The starting design is an antibody Fv modelled against a carrier domain-containing protein from Bacillota. Its VL lies across a target helix and the loop that follows, while its VH meets the start of that loop and the target's C-terminal end.

Target: MTEEQAFKIIEETIYQITGIKTLTYDTNFVADLALNSLDVANLVCAFEERFQTEIPLKDVWQLNQVKDVVEYLTKDGGKKLL

Starting design: VH: EVQLQESGPSLVKPSQTLSLTCSVTGDSVENLAVSWIRKFPGNKLEYMGYIGPNGSTNYHPSLKSRISITRDTSKNQHYLQLSSVTTEDTATYYCANEIRNYWGEGTLVTVSA VL: DIVLTQSPATLSVTPGDSVSLSCRASQSISIAVHWYQQKSHESPRLLIKYGFITASGIPSRFSGSGSGTDFTLSINSVETEDFGMYFCQQAYDEPRTFGGGTKLEIK

Computed backbone of the complex, before any changes:
């Protein structure tokens, strides 16, 4: 998966859950998007559905910005999820 | 419809290797993570490990020295191997993709001399 | 390992009662709890993900609440098909672990 493909997936998922359309790689999920725990749960569920696997929530809390998620999905072949 | 089914021996002797197969229909093993979960006598559940759609594995640390989870994409099957079994490994074994709510029927394996 | 303690061990009720099942974690796991049902001679079935999210196909009488260390599965107006075992599972850190279960039985 390329970085552009990963960014597109994140953008689509965020829009489906929150209605927010404008993201950059530097967008902060808490500071910029004000996501609550339910929003986070829904986003994790949407990613698990898309990638057919489970994500330890501890890993999710380490992903503060969009670029962190892009790196998580793409580093060393994104093999934890793909 | 995705279906999972466990198969393998129901009786294994101590010190042997327990080998189970999970047959998958309705989707490719390349698209589906599979977890192995066992239920001990007394209704205790243990998460043993999983293999992801890309073939990566994650094992419970207490089992890591004895467990292997693999797959054969041409047969659309997953496999569990647990070496050096004891009577404490007697359990019902499930293969599952729990986030999609896909579970095999479970297979009871008894470890007895 | 993160230990999950379920209480009560057994809950005896009449159909139509509303009940709450408890799961307590040995450390904070945020919202990372799943709930499963297992009836006699059946495989487990996922009810609730991440404390709140009802799994596909699960009746609305099932709901989850809580965060941190204390979590609750609620069943509004228990039906006869609801009797069986209920397990919580934490999905916060590896290894994922299960609670000891609560048996829901007819009074």
């Amino acid at each position: 998966m390329t970085e552009e493909q990963a960014f597109k997936i994140i953008e689509e998922t965020i829009y489906q859950i929150t209605g927010i359309k404008t993201l950059t790689y530097d967008t902060n999920f808490v500071a910029d998007l004000a996501l609550n725990s339910l929003d986070v749960a829904n986003l994790v569920c949407a990613f698990e559905e898309r990638f057919q696997t489970e994500i330890p929530l501890k890993d999710v809390w380490q992903l503060n910005q969009v670029k962190d998620v892009v790196e998580y999905l793409t580093k060393d072949g994104g093999k934890k999820l793909l | 419809e995705v279906q999972l089914q466990e198969s393998g021996p129901s009786l294994v002797k101590p010190s042997q290797t327990l080998s189970l197969t999970c047959s998958v229909t309705g989707d490719s093993v390349e698209n589906l993570a599979v977890s192995w979960i066992r239920k001990f006598p007394g209704n205790k559940l243990e998460y043993m490990g999983y293999i992801g759609p890309n073939g990566s594995t994650n094992y419970h640390p207490s089992l890591k020295s004895r467990i292997s989870i693999t797959r054969d994409t041409s047969k659309n099957q997953h496999y569990l191997q647990l070496s050096s079994v004891t009577t404490e490994d007697t359990a019902t074994y499930y293969c599952a993709n729990e986030i999609r709510n896909y579970w095999g029927e479970g297979t009871l394996v008894t470890v007895s001399a | 390992d993160i230990v999950l303690t379920q209480s009560p061990a057994t809950l005896s009720v009449t159909p139509g009662d509303s009940v709450s099942l408890s799961c307590r974690a040995s450390q904070s796991i945020s919202i990372a709890v799943h709930w499963y049902q297992q009836k006699s001679h059946e495989s487990p079935r996922l009810l609730i993900k991440y404390g709140f999210i009802t799994a596909s196909g699960i009746p609305s009488r099932f709901s989850g609440s809580g965060s941190g260390t204390d979590f609750t599965l609620s069943i509004n107006s228990v039906e006869t098909e609801d009797f069986g075992m209920y397990f919580c599972q934490q999905a916060y850190d590896e290894p994922r672990t299960f609670g000891g279960g609560t048996k829901l039985e007819i009074k």

All structures and outcomes here come from a predictive model, and real binding may differ. Residues are numbered sequentially along each chain, not by an antibody scheme. Each candidate is built from, and compared with, the best design so far, called the reference.

What happens with A to M at VH position 33, Y to N at VL 92 and D to G at VL 93? A33 grazes target Q52 and T53, Y92 rests on target L57 and K58, and D93 forms a salt bridge with that lysine. Predicted affinity is lower, and the model cannot place the candidate reliably. Removing both the ring and the charge beside K58 may contribute.

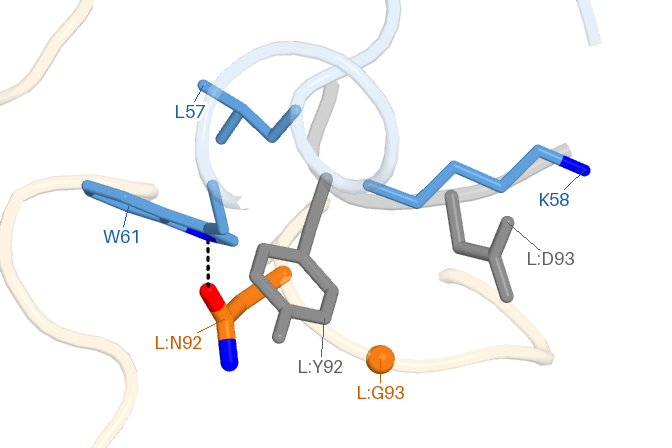
VL Y92N and D93G near target L57, K58 and W61, with old side chains gray, new ones orange and target residues blue. In every panel, a dashed line is a polar contact in that particular model; some don't hold up in repeat predictions, and the text doesn't count them.

How does R to H at VL position 96 fare? The arginine lies against target E54 in a salt bridge. The candidate has lower predicted affinity and no dependable pose. Histidine, shorter and mostly neutral, probably cannot maintain that pairing.

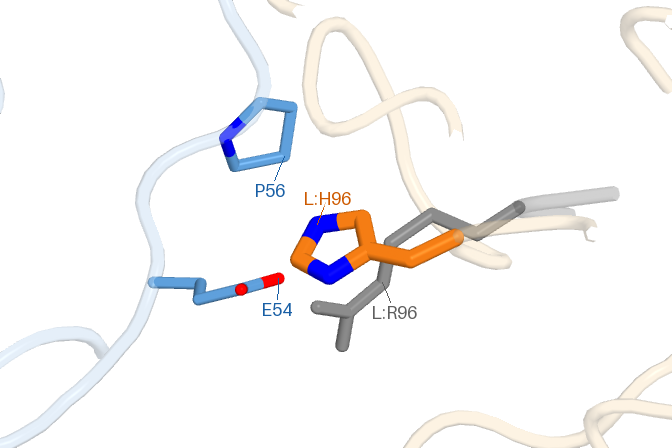
VL R96H, overlaid on the reference pose, near target E54 and P56.

And R to N at the same VL position, replacing the same partner of target E54? Predicted affinity is again lower, with the placement uncertain. Asparagine can form hydrogen bonds, so both substitutions suggest that this site needs reach or positive charge as well as polarity.

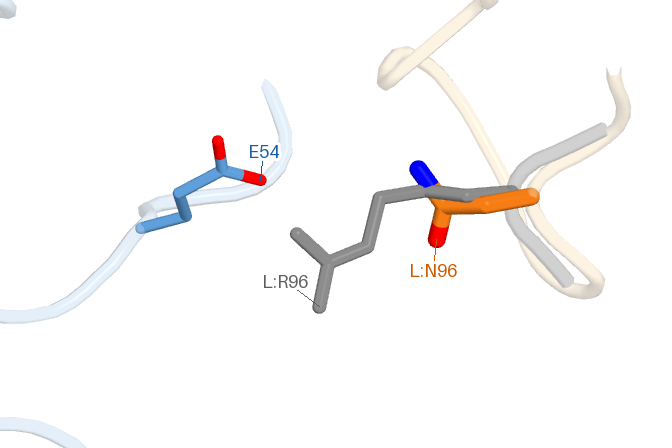
VL R96N, overlaid on the reference pose, near target E54.

What about P to L at VH position 53, F to W at VL 52 and Y to H at VL 92? P53 brushes target F51, Q52 and L82, F52 skims target L38, and Y92 covers target L57 and K58. The combination gives lower predicted affinity. No trustworthy pose emerges, so crowding by the larger leucine and tryptophan is only a guess.

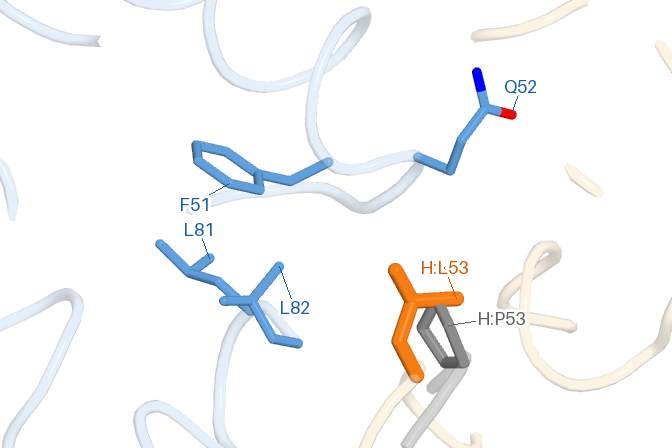
VH P53L, overlaid on the reference pose, near target F51, Q52, L81 and L82.

What follows from K to H at VL position 49, Y to N at VL 50 and D to P at VL 93? K49 touches target C45, and D93 pairs with target K58. Y50 lies on target A41, V44, C45 and E48, hydrogen-bonding to E48 and the I55 backbone. Predicted affinity comes out lower, and the binding geometry is unresolved. Asparagine seems too small to cover the helix as tyrosine does, though any of the mutations could matter.

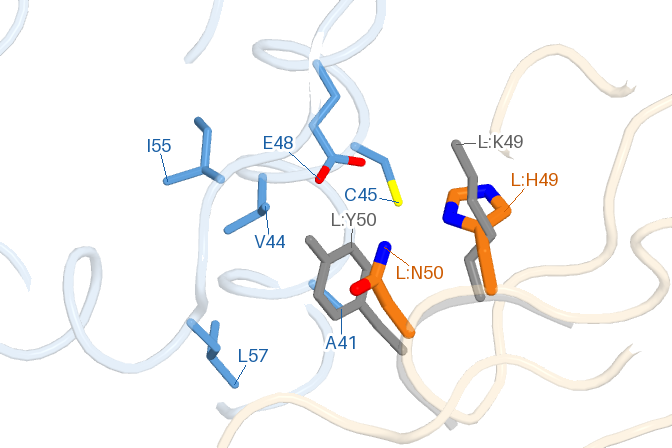
VL Y50N and K49H, overlaid on the reference pose, near target A41, V44, C45, E48, I55 and L57.

What if Y to N at VL position 50, on that helix, comes with N to D at VH 54 and R to K at VH 100? N54 contacts target L82 and the K79 backbone, while R100 bridges to target E49 and hydrogen-bonds to Q52. The result is lower predicted affinity, without a reliable pose. Lysine keeps the charge but offers fewer hydrogen bonds, and the missing tyrosine ring is again a suspect.

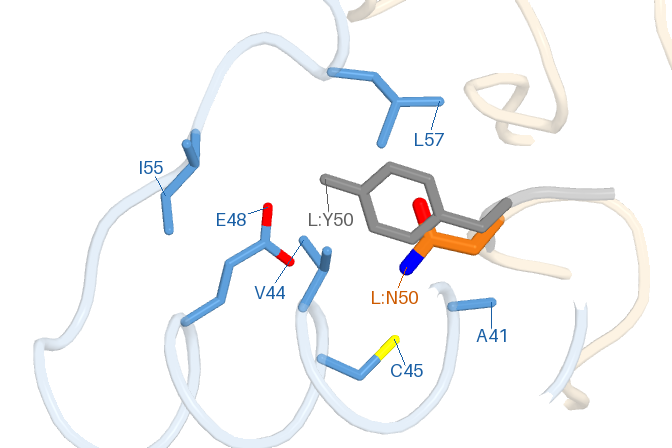
VL Y50N, overlaid on the reference pose, near target A41, V44, C45, E48, I55 and L57.

How about N to Y at VH position 58, a CDR-H2 residue with no lasting target contact? Predicted affinity is much higher, and this candidate becomes the reference. The tyrosine makes no lasting contact either. Elsewhere, VH Y50 gains a hydrogen bond to target T53, VH I99 meets target E49 and VL F52 meets target L38, while VH R100 loses hydrogen bonds. The effect may be indirect, through neighbouring loops, but the contacts do not establish it.

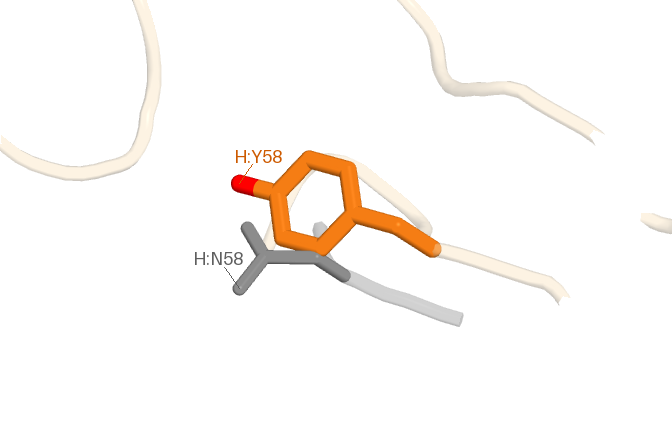
VH N58Y, with no target residue close enough to draw.

What comes of Y to W at VH position 50, E to Q at VL 94 and R to N at VL 96? Y50 hydrogen-bonds to target T53, E94 touches target P56, and R96 now bridges target E48 and E54. Predicted affinity is much lower, and the model settles on no pose. Losing the hydroxyl and the positive charge could both hurt, and R96N was already unfavorable alone.

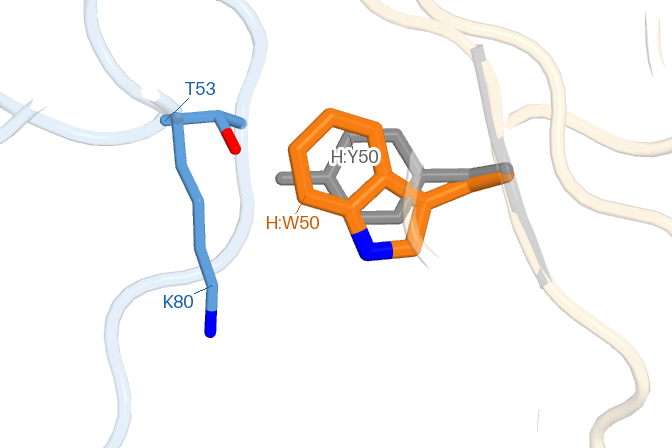
VH Y50W, overlaid on the reference pose, near target T53 and K80.

Where do P to S at VH position 53, N to D at VH 54 and Y to N at VL 92 lead? The old residues rest on target Q52, L82, and L57 with K58, respectively. They lead to much lower predicted affinity and an uncertain placement. Y92's hydrogen bonds use its backbone, so any cost there probably reflects the lost ring, although no candidate changes it alone.

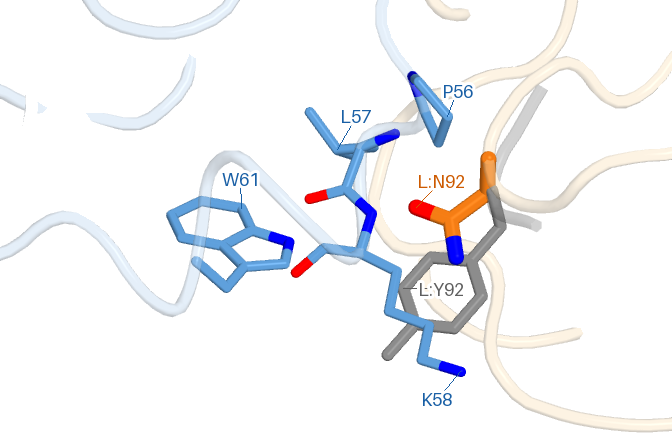
VL Y92N, overlaid on the reference pose, near target P56, L57, K58 and W61.

What does G to N at VH position 52 do, where glycine has no persistent target contact? It makes predicted affinity much lower. The asparagine hydrogen-bonds to target T53 and the E54 backbone, but VH Y50 loses its bond to T53 and VH N97 its bond to target Q52. In this setting, the new bonds appear to displace existing ones.

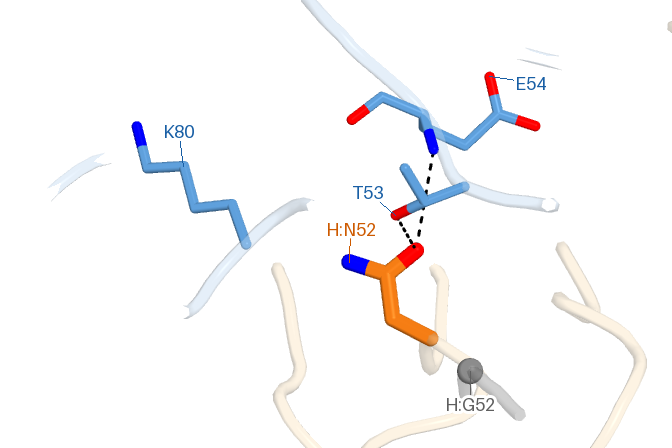
VH G52N near target T53, E54 and K80.

What is the effect of R to G at VH position 100, S to F at VL 30 and R to M at VL 96? R100 pairs with target E49, S30 hydrogen-bonds to target W61, and R96 pairs with target E48 and E54. Much lower affinity is predicted. The Fv shifts, with F30 on target V40 and W61, M96 on target L57 and G100 out of steady contact. The new nonpolar packing apparently cannot replace the salt bridges.

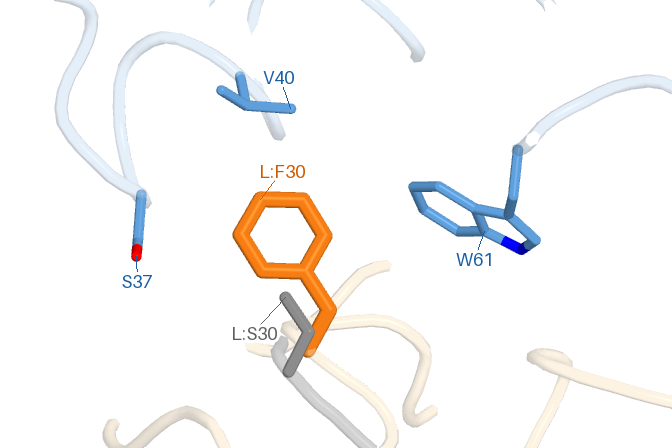
VL S30F near target S37, V40 and W61, with the old binder overlaid on the new pose.

What about N to A at VH position 54, S to D at VL 30 and E to R at VL 94? These residues contact target L82, W61 and P56, respectively. Predicted affinity is higher, and all three mutations enter the reference. A54 only grazes L82, D30 keeps the hydrogen bond to W61 while packing on it and target L57, and R94 adds a salt bridge to target E54. Reversing the charge near that glutamate plausibly helps, though its share is unknown.

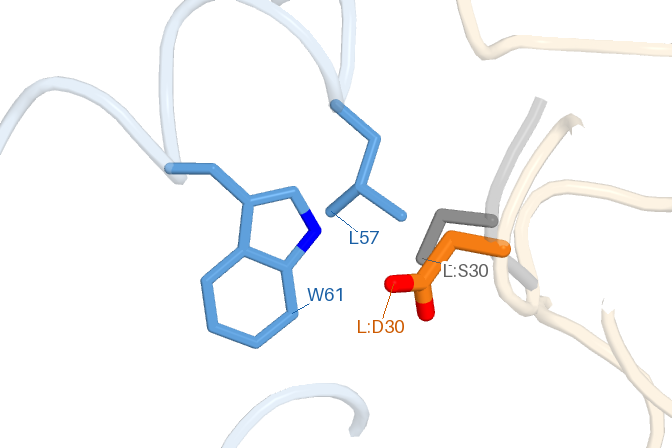
VL S30D near target L57 and W61.

How do N to L at VH position 97, D to L at VL 30 and D to W at VL 93 fare? N97 hydrogen-bonds to target Q52, D30 to target W61, and D93 bridges to target K58. This candidate's predicted affinity is lower. L97 loses steady contact, while L30 and W93 still pack but give up the hydrogen bond and salt bridge. These sites seem, collectively, to prefer polar partners.

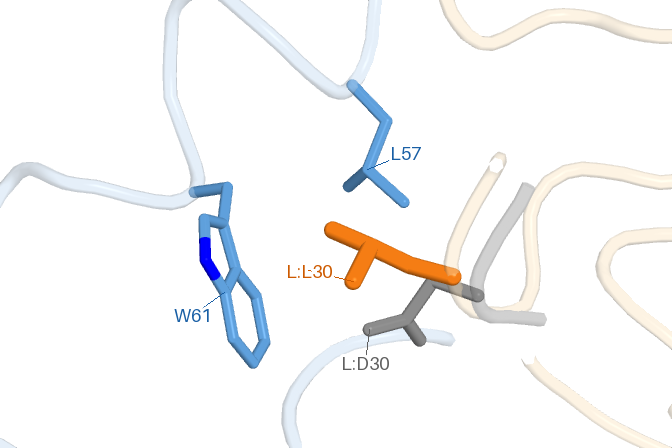
VL D30L near target L57 and W61.

What happens with P to A at VH position 53, E to L at VH 98 and I to L at VL 53? P53 rests on target Q52, E98 has no regular contact, and I53 lies on target A41 and N42. Higher predicted affinity makes this the reference. A53 gains a backbone hydrogen bond with Q52, and L53 covers target L38 and A41. L98 brushes target E54, which gains hydrogen bonds from VH S35 and Y47, while VL Y50 loses its bond to target E48. Freeing the backbone NH that proline lacks and removing an acid near E54 may both help.

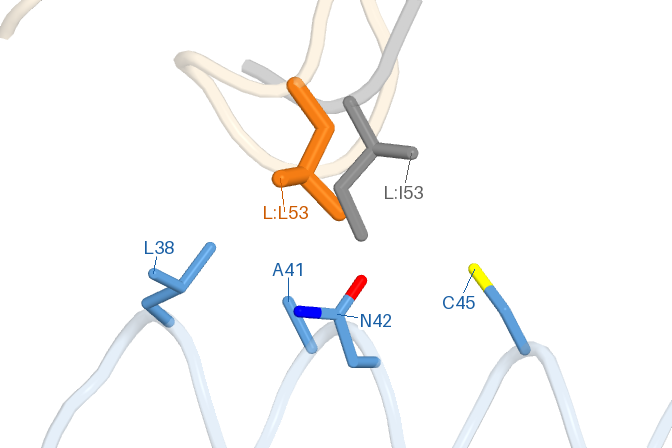
VL I53L near target L38, A41, N42 and C45.

What of G to N at VH position 52 now, with G to V at VL 51 and D to E at VL 93? G52 skims target Q52, G51 has no stable contact, and D93 pairs with target K58. Predicted affinity is about unchanged, so the reference stays. N52 hydrogen-bonds to target T53, V51 stays out of contact, and E93 preserves the salt bridge. The cost of N52 evidently depends on its surroundings or is offset here.

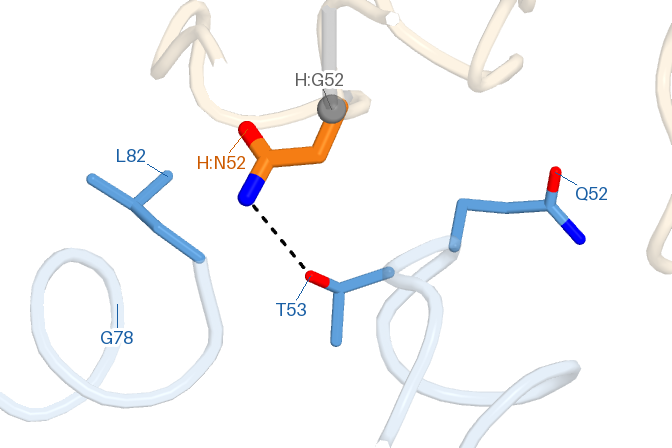
VH G52N near target Q52, T53, G78 and L82.

The best design carries VH P53A, N54A, N58Y and E98L with VL S30D, I53L and E94R. Its modelled interface is confident, and its predicted affinity is much higher than the starting design's.

Final design: VH: EVQLQESGPSLVKPSQTLSLTCSVTGDSVENLAVSWIRKFPGNKLEYMGYIGAAGSTYYHPSLKSRISITRDTSKNQHYLQLSSVTTEDTATYYCANLIRNYWGEGTLVTVSA VL: DIVLTQSPATLSVTPGDSVSLSCRASQSIDIAVHWYQQKSHESPRLLIKYGFLTASGIPSRFSGSGSGTDFTLSINSVETEDFGMYFCQQAYDRPRTFGGGTKLEIK

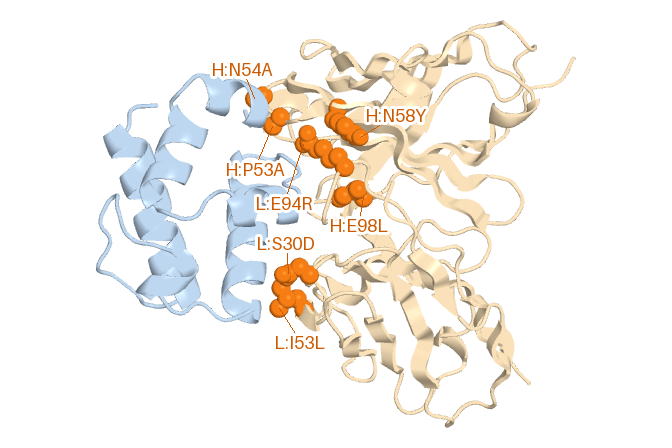
The final complex, with the target pale blue, the binder pale orange and mutated side chains as orange spheres.

For this target, the predictions favor positive charge facing the glutamates: arginine at VL 96 for E48 and E54, at VH 100 for E49, and probably at VL 94 beside E54. Target Q52 to E54 suits hydrogen-bond partners at VH S35, Y47, Y50 and N97 and the A53 backbone, with VH I99 packed alongside. VL Y50, F52 and L53 cover the target helix, VL Y92 lies on target L57 and K58, and acids at VL 93 and 30 suit target K58 and W61. Tyrosine at VH 58 is strongly favored despite making no steady contact.

The predictions argue against replacing VL R96 and, less certainly because the mutations came in groups, against shrinking the interface tyrosines or trading polar contacts for hydrophobic bulk. They also caution against new hydrogen bonds that displace established ones.